The binder covers a mostly helical face of a ProQ/FINO family protein from Halorhodospira, a surface where arginines and lysines lie among histidines, glutamines and aromatic rings. All structures and outcomes here are computed predictions, and none has been measured.

The target: MTSNKQIRREQQREQIKAARQWLAERFPAVFDEGGIPLAIGAHQQAHDAAAADPEAPPHWAIQTAFRRWVNHPRYWEGLAAKRTRRNLDGSEAGEVTDEQAKRAVKQLKEHRRQQAAKRKQQGGQQQSSEKTHQATEKVGRTGRPVLTLKGKRRQRRQGDGTQ

The starting design, a 90-residue minibinder: SSIVDRFMERIKNGVENNPIPYPDGAYTPEYIIDEAKEYFERFEEELDAAKSEKEYDKIVKDVREDFEDYYEEIMTGSPSAGDDDDDDDD

This is the structural model for those sequences.
Amino acid sequence: MTSNKQIRREQQREQIKAARQWLAERFPAVFDEGGIPLAIGAHQQAHDAAAADPEAPPHWAIQTAFRRWVNHPRYWEGLAAKRTRRNLDGSEAGEVTDEQAKRAVKQLKEHRRQQAAKRKQQGGQQQSSEKTHQATEKVGRTGRPVLTLKGKRRQRRQGDGTQ
Amino acid sequence: SSIVDRFMERIKNGVENNPIPYPDGAYTPEYIIDEAKEYFERFEEELDAAKSEKEYDKIVKDVREDFEDYYEEIMTGSPSAGDDDDDDDD
């Protein structure tokens, strides 16, 4: 039985997903693909557009989706490369400073350390061939019973043939 | 209310002592504090509308649970493998 707290969390997740979609639909010049640095104040541009749109997602959901977009390795790669900043309409809006690019490089390094630590803790980092073999199928697939990225030799499926 | 004031003070202290290390100058401590204020104003309206001490206490319990989740979300700011970080959705 689903708790009220879990129902609220599911509703929040849906609202954040809708806000991410709304950003991409409204501002495709910068949200279609990641890695485009945004103008200083771009979050206010999004909120200004939402105030004029009666069907916009809630303000908090837009903020969360925006925060997650810019706090992501793909966005940091755009900063590290010092790509031109853009307003949400796609027009040029200045440059990424050297200091901002340095901070993005630092964030990317920290992210890679965290990902490496997760792989060690899960025990799959030296078993990457097994993980790759399973990687494509299960999680994230809709409706199809297909392979995941988690490693497994087959012993699970046929009473212990090969791995 | 005093419960919301305590949560806002905790957010202010967390942001000021451990600013989120966004490499992009688009986010500031003031932006995070303002958005948390909007988040918690929803609960202040519920607390003000409570018709009994029992209802008030239930809302306070819910707010505490939501606060801890919200606080962690805004203070970590990382693309963790949490609920929503599916960049492999395609």
């Amino acid at each position: 039985m689903t708790s009220n707290k879990q129902i609220r969390r599911e509703q929040q997740r849906e609202q954040i997903k809708a806000a991410r979609q709304w950003l991409a639909e409204r501002f495709p010049a910068v949200f279609d693909e990641g890695g485009i640095p945004l103008a200083i104040g771009a979050h206010q541009q999004a909120h200004d557009a939402a105030a004029a749109d009666p069907e916009a997602p809630p303000h908090w959901a837009i903020q969360t989706a925006f925060r997650r977009w810019v706090n992501h390795p793909r966005y940091w790669e755009g900063l590290a490369a010092k790509r031109t900043r853009r307003n949400l309409d796609g027009s040029e809006a200045g440059e990424v400073t050297d200091e901002q690019a340095k901070r993005a490089v630092k964030q990317l390094k920290e992210h890679r350390r965290q990902q490496a630590a997760k792989r060690k803790q899960q025990g799959g980092q030296q078993q990457s061939s097994e993980k790759t073999h399973q990687a494509t199928e299960k999680v994230g697939r809709t409706g199809r019973p297909v392979l995941t990225l988690k490693g497994k030799r087959r012993q699970r499926r046929q009473g212990d043939g090969t791995q | 209310s005093s419960i919301v004031d305590r949560f806002m003070e905790r957010i202010k202290n967390g942001v000021e002592n451990n600013p989120i290390p966004y490499p992009d100058g688009a986010y500031t401590p003031e932006y995070i504090i303002d958005e948390a204020k909007e988040y918690f104003e929803r609960f202040e309206e519920e607390l003000d509308a409570a018709k009994s001490e029992k209802e008030y206490d239930k809302i306070v319990k819910d707010v505490r649970e939501d606060f801890e989740d919200y606080y962690e979300e805004i203070m970590t700011g990382s693309p963790s493998a949490g609920d929503d970080d599916d960049d492999d959705d395609d």

At the outset, a binder loop lies near the target's Tyr75 and Trp76, the binder's second helix crosses target His59 and Gln63, and its third helix offers acidic side chains to target Lys5, Arg8 and Arg68. Each design applies swaps to the incumbent, the best binder so far, and is compared with it.

## Design 1

What does A26P + E73A + A81I do? Binder Ala26, in the loop, grazes the target's Ala39, Ile40 and His43. On the third helix, Glu73 forms a salt bridge with target Arg68, while Ala81 has no steady partner.

The design ranks far lower, and the start remains the incumbent. No reliable pose emerges, so new contacts cannot be read. Alanine cannot keep the salt bridge and proline restricts the loop's backbone, and either could be responsible.

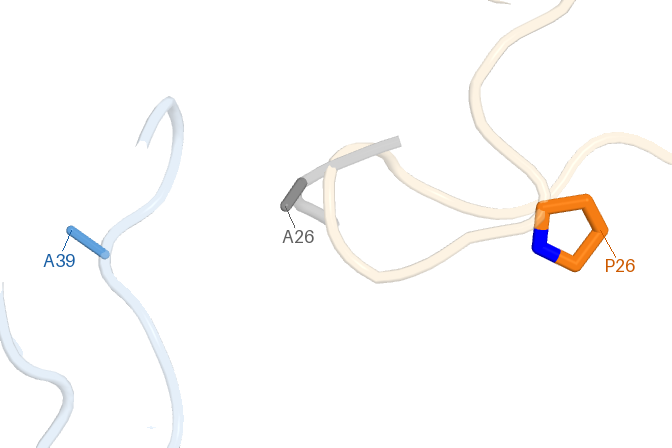
A26P near target Ala39, laid onto the earlier pose, with the old side chain gray, the new one orange and target residues blue. In every panel, a dashed line is a polar contact in that particular model; some don't hold up in repeat predictions, and the text doesn't count them.

## Design 2

How does D24N + E35Y + G77E fare? The binder's Asp24 packs against target Tyr75, hydrogen-bonds to it and pairs with Arg85. Binder Glu35 rests on target Gln63, and Gly77 only brushes Asn71.

Predicted affinity decreases sharply, and the swaps are dropped. The complex again has no dependable model. Asparagine resembles aspartate but lacks the charge that suits the target's Arg85, a plausible cost, though the bulky tyrosine or the loss of a flexible glycine may also matter.

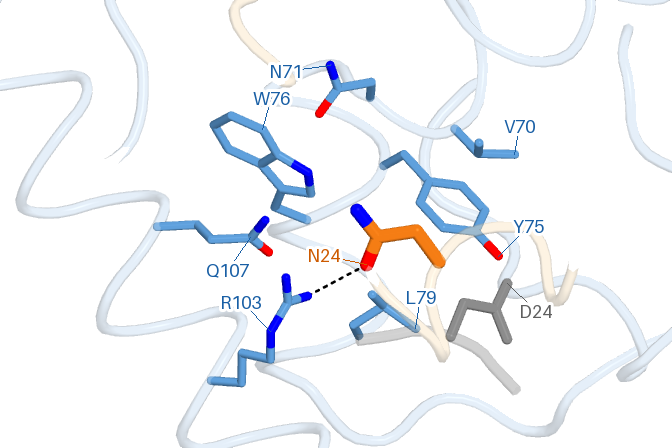
D24N, with target residues including Tyr75, Trp76 and Leu79.

## Design 3

Does D62E + D83A + D84Q change the prediction? Binder Asp62 makes a salt bridge with target Arg8. In the binder's acidic tail, Asp83 barely reaches target Arg13 and Asp84 holds nothing steadily.

The ranking is essentially unchanged, so the incumbent stays. The pose shifts and binder Pro79 leaves target Pro73, but Glu62 keeps the bridge to Arg8, and the new tail residues make little or no contact. The flexible arginine apparently accommodates an acid of either length.

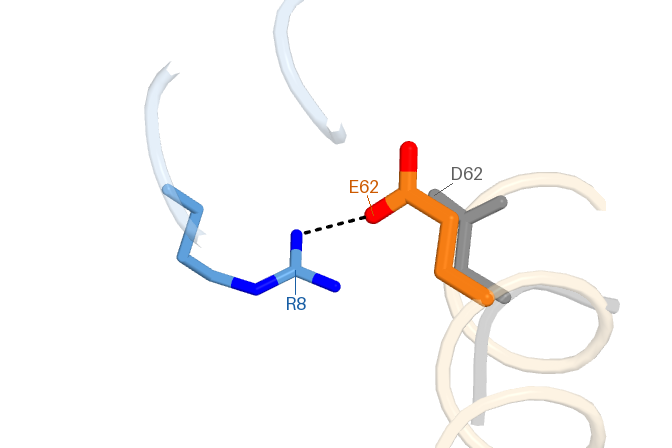
D62E beside target Arg8, with the old binder laid onto the new pose.

## Design 4

What follows from Y31D + E65D + D90Q? On the binder's second helix, Tyr31 packs on target His43 and Gln63 and hydrogen-bonds to His47. Binder Glu65 pairs with target Lys5, and the terminal Asp90 has no lasting contact.

This design is predicted to bind better and becomes the incumbent. In a shifted pose, Asp31 hydrogen-bonds to target His43 and Asp65 keeps the Lys5 bridge. Gln90 packs on target Trp69 and hydrogen-bonds to His72 and, through a backbone contact, Arg74. Binder Glu38 also gains a hydrogen bond to the backbone of target Trp60, while binder Pro79 loses its packing. A compact acid may suit His43 better than a ring does, but the anchored tail could equally explain the gain.

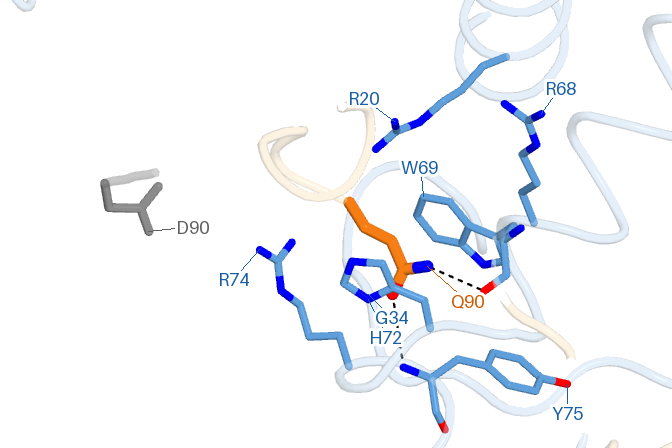
D90Q with target residues including Trp69, His72 and Arg74, the old binder laid onto the new pose.

## Design 5

What happens with the tryptophans of R42W + E73W? Binder Arg42 lies against target Trp60, and Glu73 now forms salt bridges with both Arg67 and Arg68 of the target.

The result is far inferior by the score and is discarded. No convincing pose is found. Tryptophan can stack on arginine but cannot balance its charge, so the lost bridges are a likely cause, with added bulk at either position another.

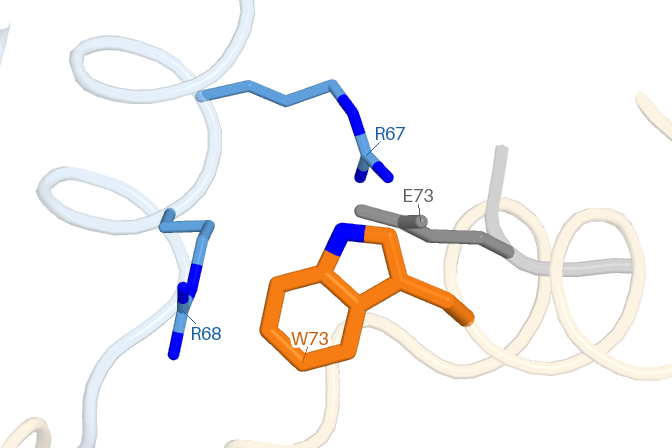
E73W beside target Arg67 and Arg68.

## Design 6

How does R42W + P79Q + Q90L compare? Binder Arg42 packs on target Trp60, and Pro79 skims Arg68. Binder Gln90 holds the target's Trp69, His72 and Arg74.

The swaps are predicted to diminish binding, and the incumbent stands. The pose moves, with Trp42 now against target Arg8. Gln79 hydrogen-bonds to the target backbone at Arg68 and Asn71, but Leu90, whose side chain cannot hydrogen-bond, finds no steady partner. Losing that anchor may outweigh the new bonds. Since Trp42 permits a pose here, suspicion in design 5 falls more on E73W.

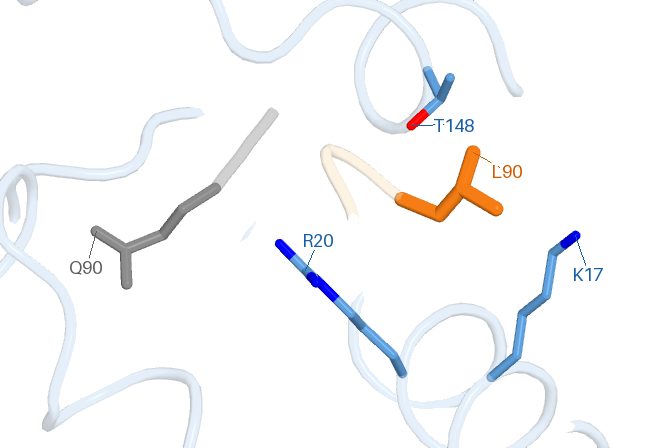
Q90L with target Lys17, Arg20 and Thr148, the old binder laid onto the new pose.

## Design 7

Where does Y39E + E73Q lead? The binder's Tyr39 packs on target Gln12 and hydrogen-bonds to it, while Glu73 bridges target Arg67 and Arg68.

It ranks much lower, with no trustworthy pose, and is set aside. Glutamine keeps glutamate's shape but not its charge. Alanine, tryptophan and glutamine at binder position 73 have now all accompanied a lost pose, which suggests that the charge matters. Each came with other swaps, however, and removing Tyr39 may do its own damage.

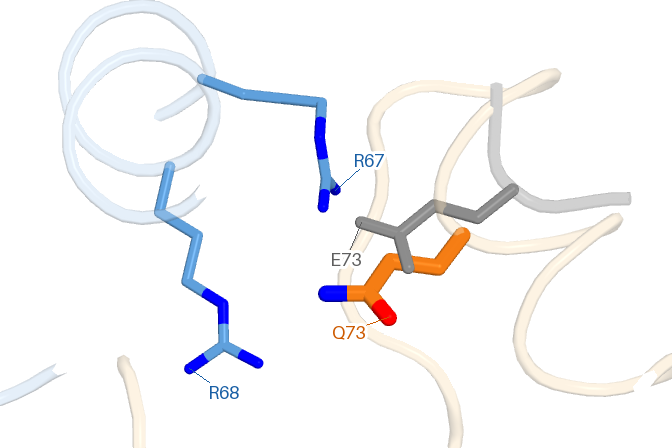
E73Q next to target Arg67 and Arg68.

## Design 8

What is the effect of G25P + E38S? Binder Gly25 sits just within reach of target Ile40, Arg85 and Gln100. Binder Glu38 packs on target His59 and Trp60 and hydrogen-bonds to the latter's backbone.

Predicted affinity increases, and both swaps are carried forward. Pro25 packs on target Ile40 and Gln100, and Ser38 preserves the glutamate's contacts with a smaller side chain. Binder Tyr27 gains a hydrogen bond to the backbone of target Gln63, although binder Pro23 leaves Leu79. Proline probably adds contact surface and stiffens the loop, but its share cannot be separated from the serine's.

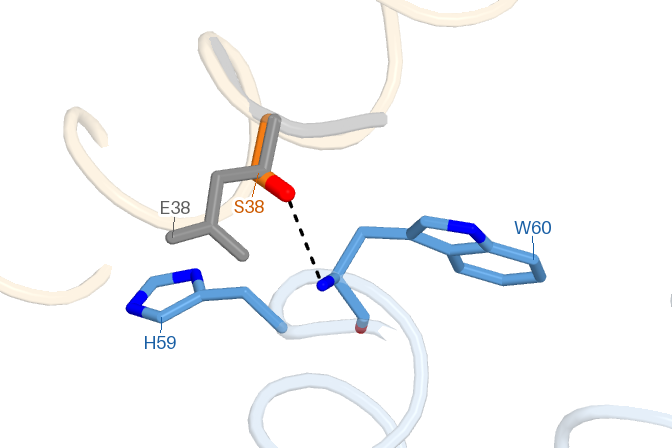
E38S against target His59 and Trp60, with the old binder laid onto the new pose.

## Design 9

What comes of Y27F + P79I + G82H? Besides that hydrogen bond, binder Tyr27 packs on the target's Gln63, Phe66 and Arg67. Neither Pro79 nor Gly82, in the binder's fourth helix, touches the target steadily.

The design is superior by the score and takes over as incumbent. Phe27 gives up the hydrogen bond but keeps the packing and extends it to target His43. Ile79 settles against target Arg68, while His82 has no steady contact here. The ring at position 27 seems to matter more than its hydroxyl, though isoleucine's packing may contribute too.

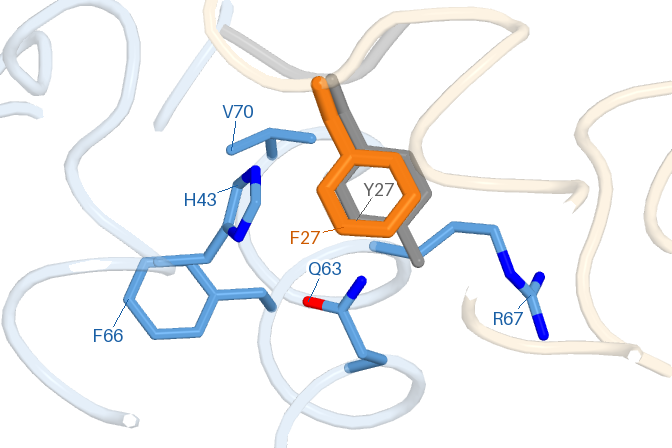
Y27F among target His43, Gln63, Phe66, Arg67 and Val70.

## Design 10

How is the ranking affected by E16L + D34S? Glu16, in the binder's first helix, has no regular target partner. Binder Asp34 hydrogen-bonds to target His59 and Gln63 and packs on His59.

This variant is predicted to bind worse and is not kept. Leu16 likewise makes no contact, and Ser34 retains only the hydrogen bond to His59. As the pose shifts, binder Ala26 meets target Ile40 but Phe27 leaves His43. Serine is probably too small to span both of the aspartate's partners.

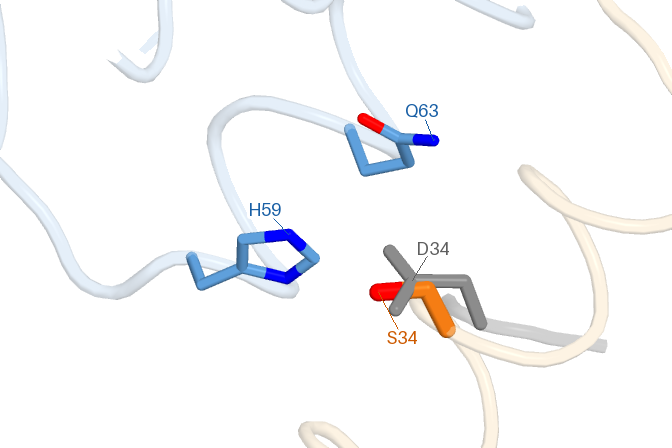
D34S beside target His59 and Gln63.

## Design 11

What about E44K + D83A + D88P? Binder Glu44 has no steady target contact. In the tail, Asp83 now pairs with target Arg68, and Asp88 grazes Arg74.

Together they are predicted to boost binding, giving a new incumbent. None of the new side chains touches the target steadily. The pose shifts and binder Asp62 gains a hydrogen bond to target Asn4, while some packing on target Gln12, Arg67 and Arg103 disappears. These contacts do not explain the improvement.

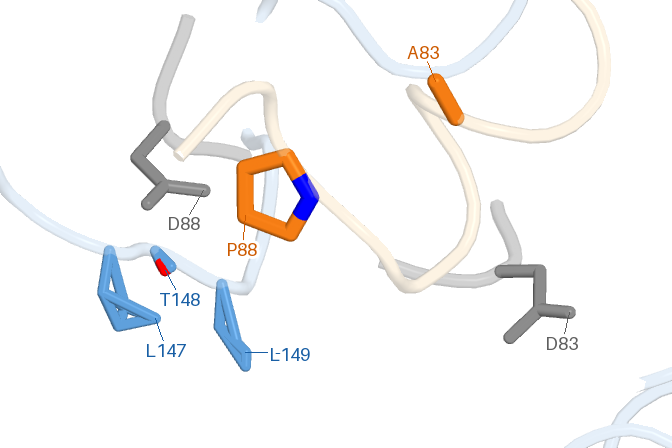
D83A + D88P with target Leu147, Thr148 and Leu149, the old binder laid onto the new pose.

## Design 12

What does F43Q + P88D bring? Phe43, on the binder's second helix, makes only glancing contact with target Arg8, and Pro88 has no steady partner.

The design ranks lower, leaving the incumbent in place. Gln43 is just as marginal, and the restored Asp88 holds nothing. In the shifted pose, binder Pro23 regains target Arg103 and Ala104 and binder Tyr39 packs on Gln12, but Asp62 loses its salt bridge to target Arg8. That loss may be the cost, perhaps because Phe43 helps position the binder's helices.

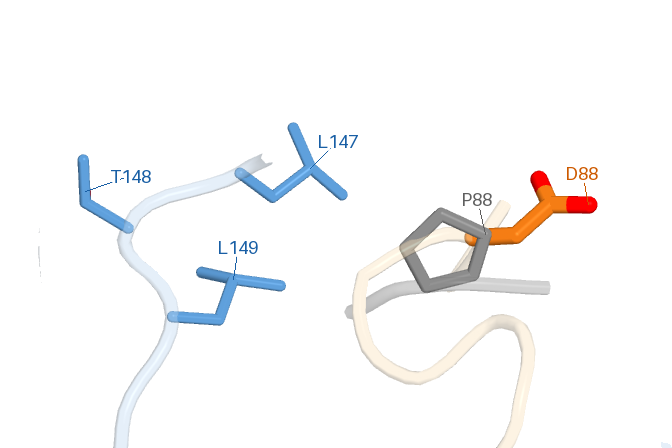
P88D with target Leu147, Thr148 and Leu149.

## Design 13

How does F27S + D34N + S80T turn out? Binder Phe27 nestles among target His43, Gln63, Phe66 and Arg67. Binder Asp34 bonds to target His59 and Gln63, and Ser80 brushes Gln114.

Predicted affinity decreases steeply, so nothing is carried forward. Ser27 barely reaches target Val70, and neither Asn34 nor Thr80 keeps a steady contact. The binder shifts, making a salt bridge from its Glu46 to target Arg8 but losing the one from Asp66, along with Asp31's backbone hydrogen bond to Gln63. Removing the ring and the neighboring acid together likely loosens the middle of the interface.

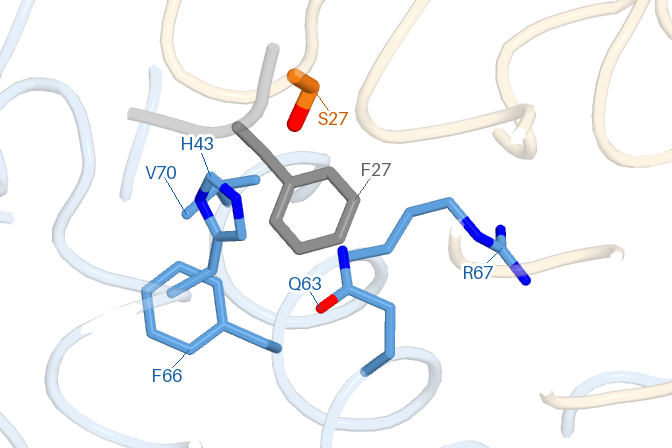
F27S among target His43, Gln63, Phe66, Arg67 and Val70.

## Design 14

What results from A26M + E68D + P88N? Binder Ala26 lightly touches the target loop from Leu38 to Gly41, as well as His43, Tyr75 and Arg85. Binder Glu68 and Pro88 have no steady partners.

By the score it is far inferior, and the incumbent remains. Met26 packs on target Leu38, Ala39, Ile40 and Phe66, while binder Asp68 makes no contact and Asn88 only grazes target His72. The pose moves, and binder Asp31 and Asp34 lose their hydrogen bonds to Gln63, with Asp34 also losing its bond to His59. The larger side chain may gain its packing by pushing the second helix out of register.

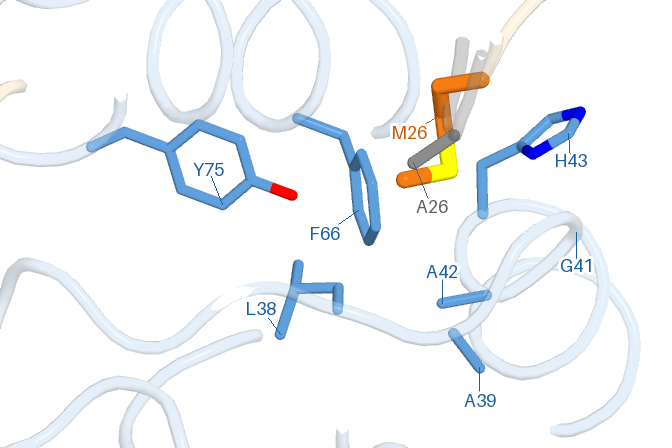
A26M with target residues including Leu38, Ala39 and Phe66.

## Design 15

Where does P23T + A26F + D85Q land? Binder Pro23 packs on target Trp76, Ala26 lightly touches the loop around target Ala39, and Asp85 has no steady contact.

It is predicted to bind worse and is dropped. Thr23 keeps Trp76 and adds target Arg103 and Ala104, Phe26 packs on target Leu38, Ala39, Ile40, Phe66 and Val70, and Gln85 stays unengaged. Yet the pose shifts, and the same hydrogen bonds to His59 and Gln63 break as with methionine. The repetition suggests that bulk at position 26 displaces more useful contacts, though neither design isolates it.

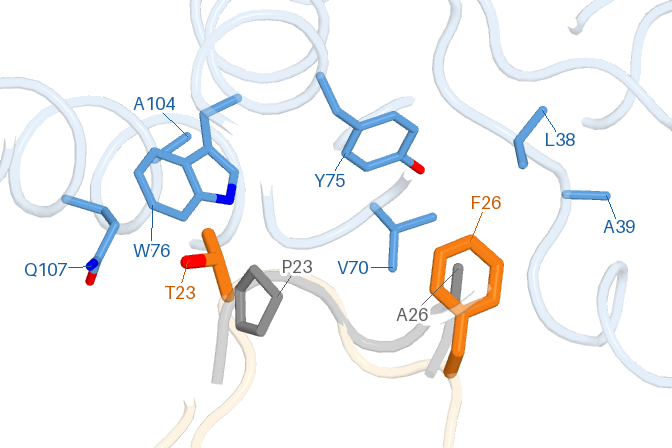
A26F + P23T with target residues including Leu38, Ala39, Val70, Trp76 and Ala104.

## What the target favors

The best overall is design 11, which ranks far higher than the start and has a confidently predicted interface. It carries G25P + Y27F + Y31D + E38S + E44K + E65D + P79I + G82H + D83A + D88P + D90Q.

Its sequence: SSIVDRFMERIKNGVENNPIPYPDPAFTPEDIIDEAKSYFERFKEELDAAKSEKEYDKIVKDVRDDFEDYYEEIMTGSISAHADDDDPDQ

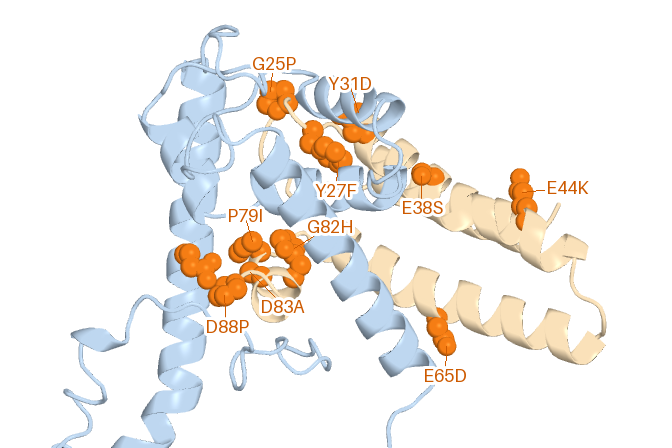
The final complex, with the target pale blue, the binder pale orange and side chains that differ from the start as orange spheres.

The predictions favor acids facing the target's basic residues. In the final model, binder Glu73 pairs with target Arg67 and Arg68, Glu35 with Arg67, Asp24 with Arg85, Asp62 and Asp66 with Arg8, and Asp69 with Lys5. Position 62 appears to accept either acid.

At the center, they favor a phenylalanine at binder position 27 against target His43, Gln63, Phe66 and Arg67, supported by short hydrogen-bonding side chains: Asp31 at target His43, Asp34 at His59 and Gln63, and Ser38 at Trp60. Around this, binder Pro23 and Ile79 pack on target Trp76, Pro25 on Gln100, and Tyr39 on Trp60 while bonding to Gln12.

Because swaps always come in groups, the cautions are inferences. The predictions argue against removing the charge at binder positions 24, 34 or 73, losing the ring at 27, or replacing the small Ala26 with proline or a bulky residue. Extra packing does not appear to pay when it costs the hydrogen bonds to the target's His59 and Gln63.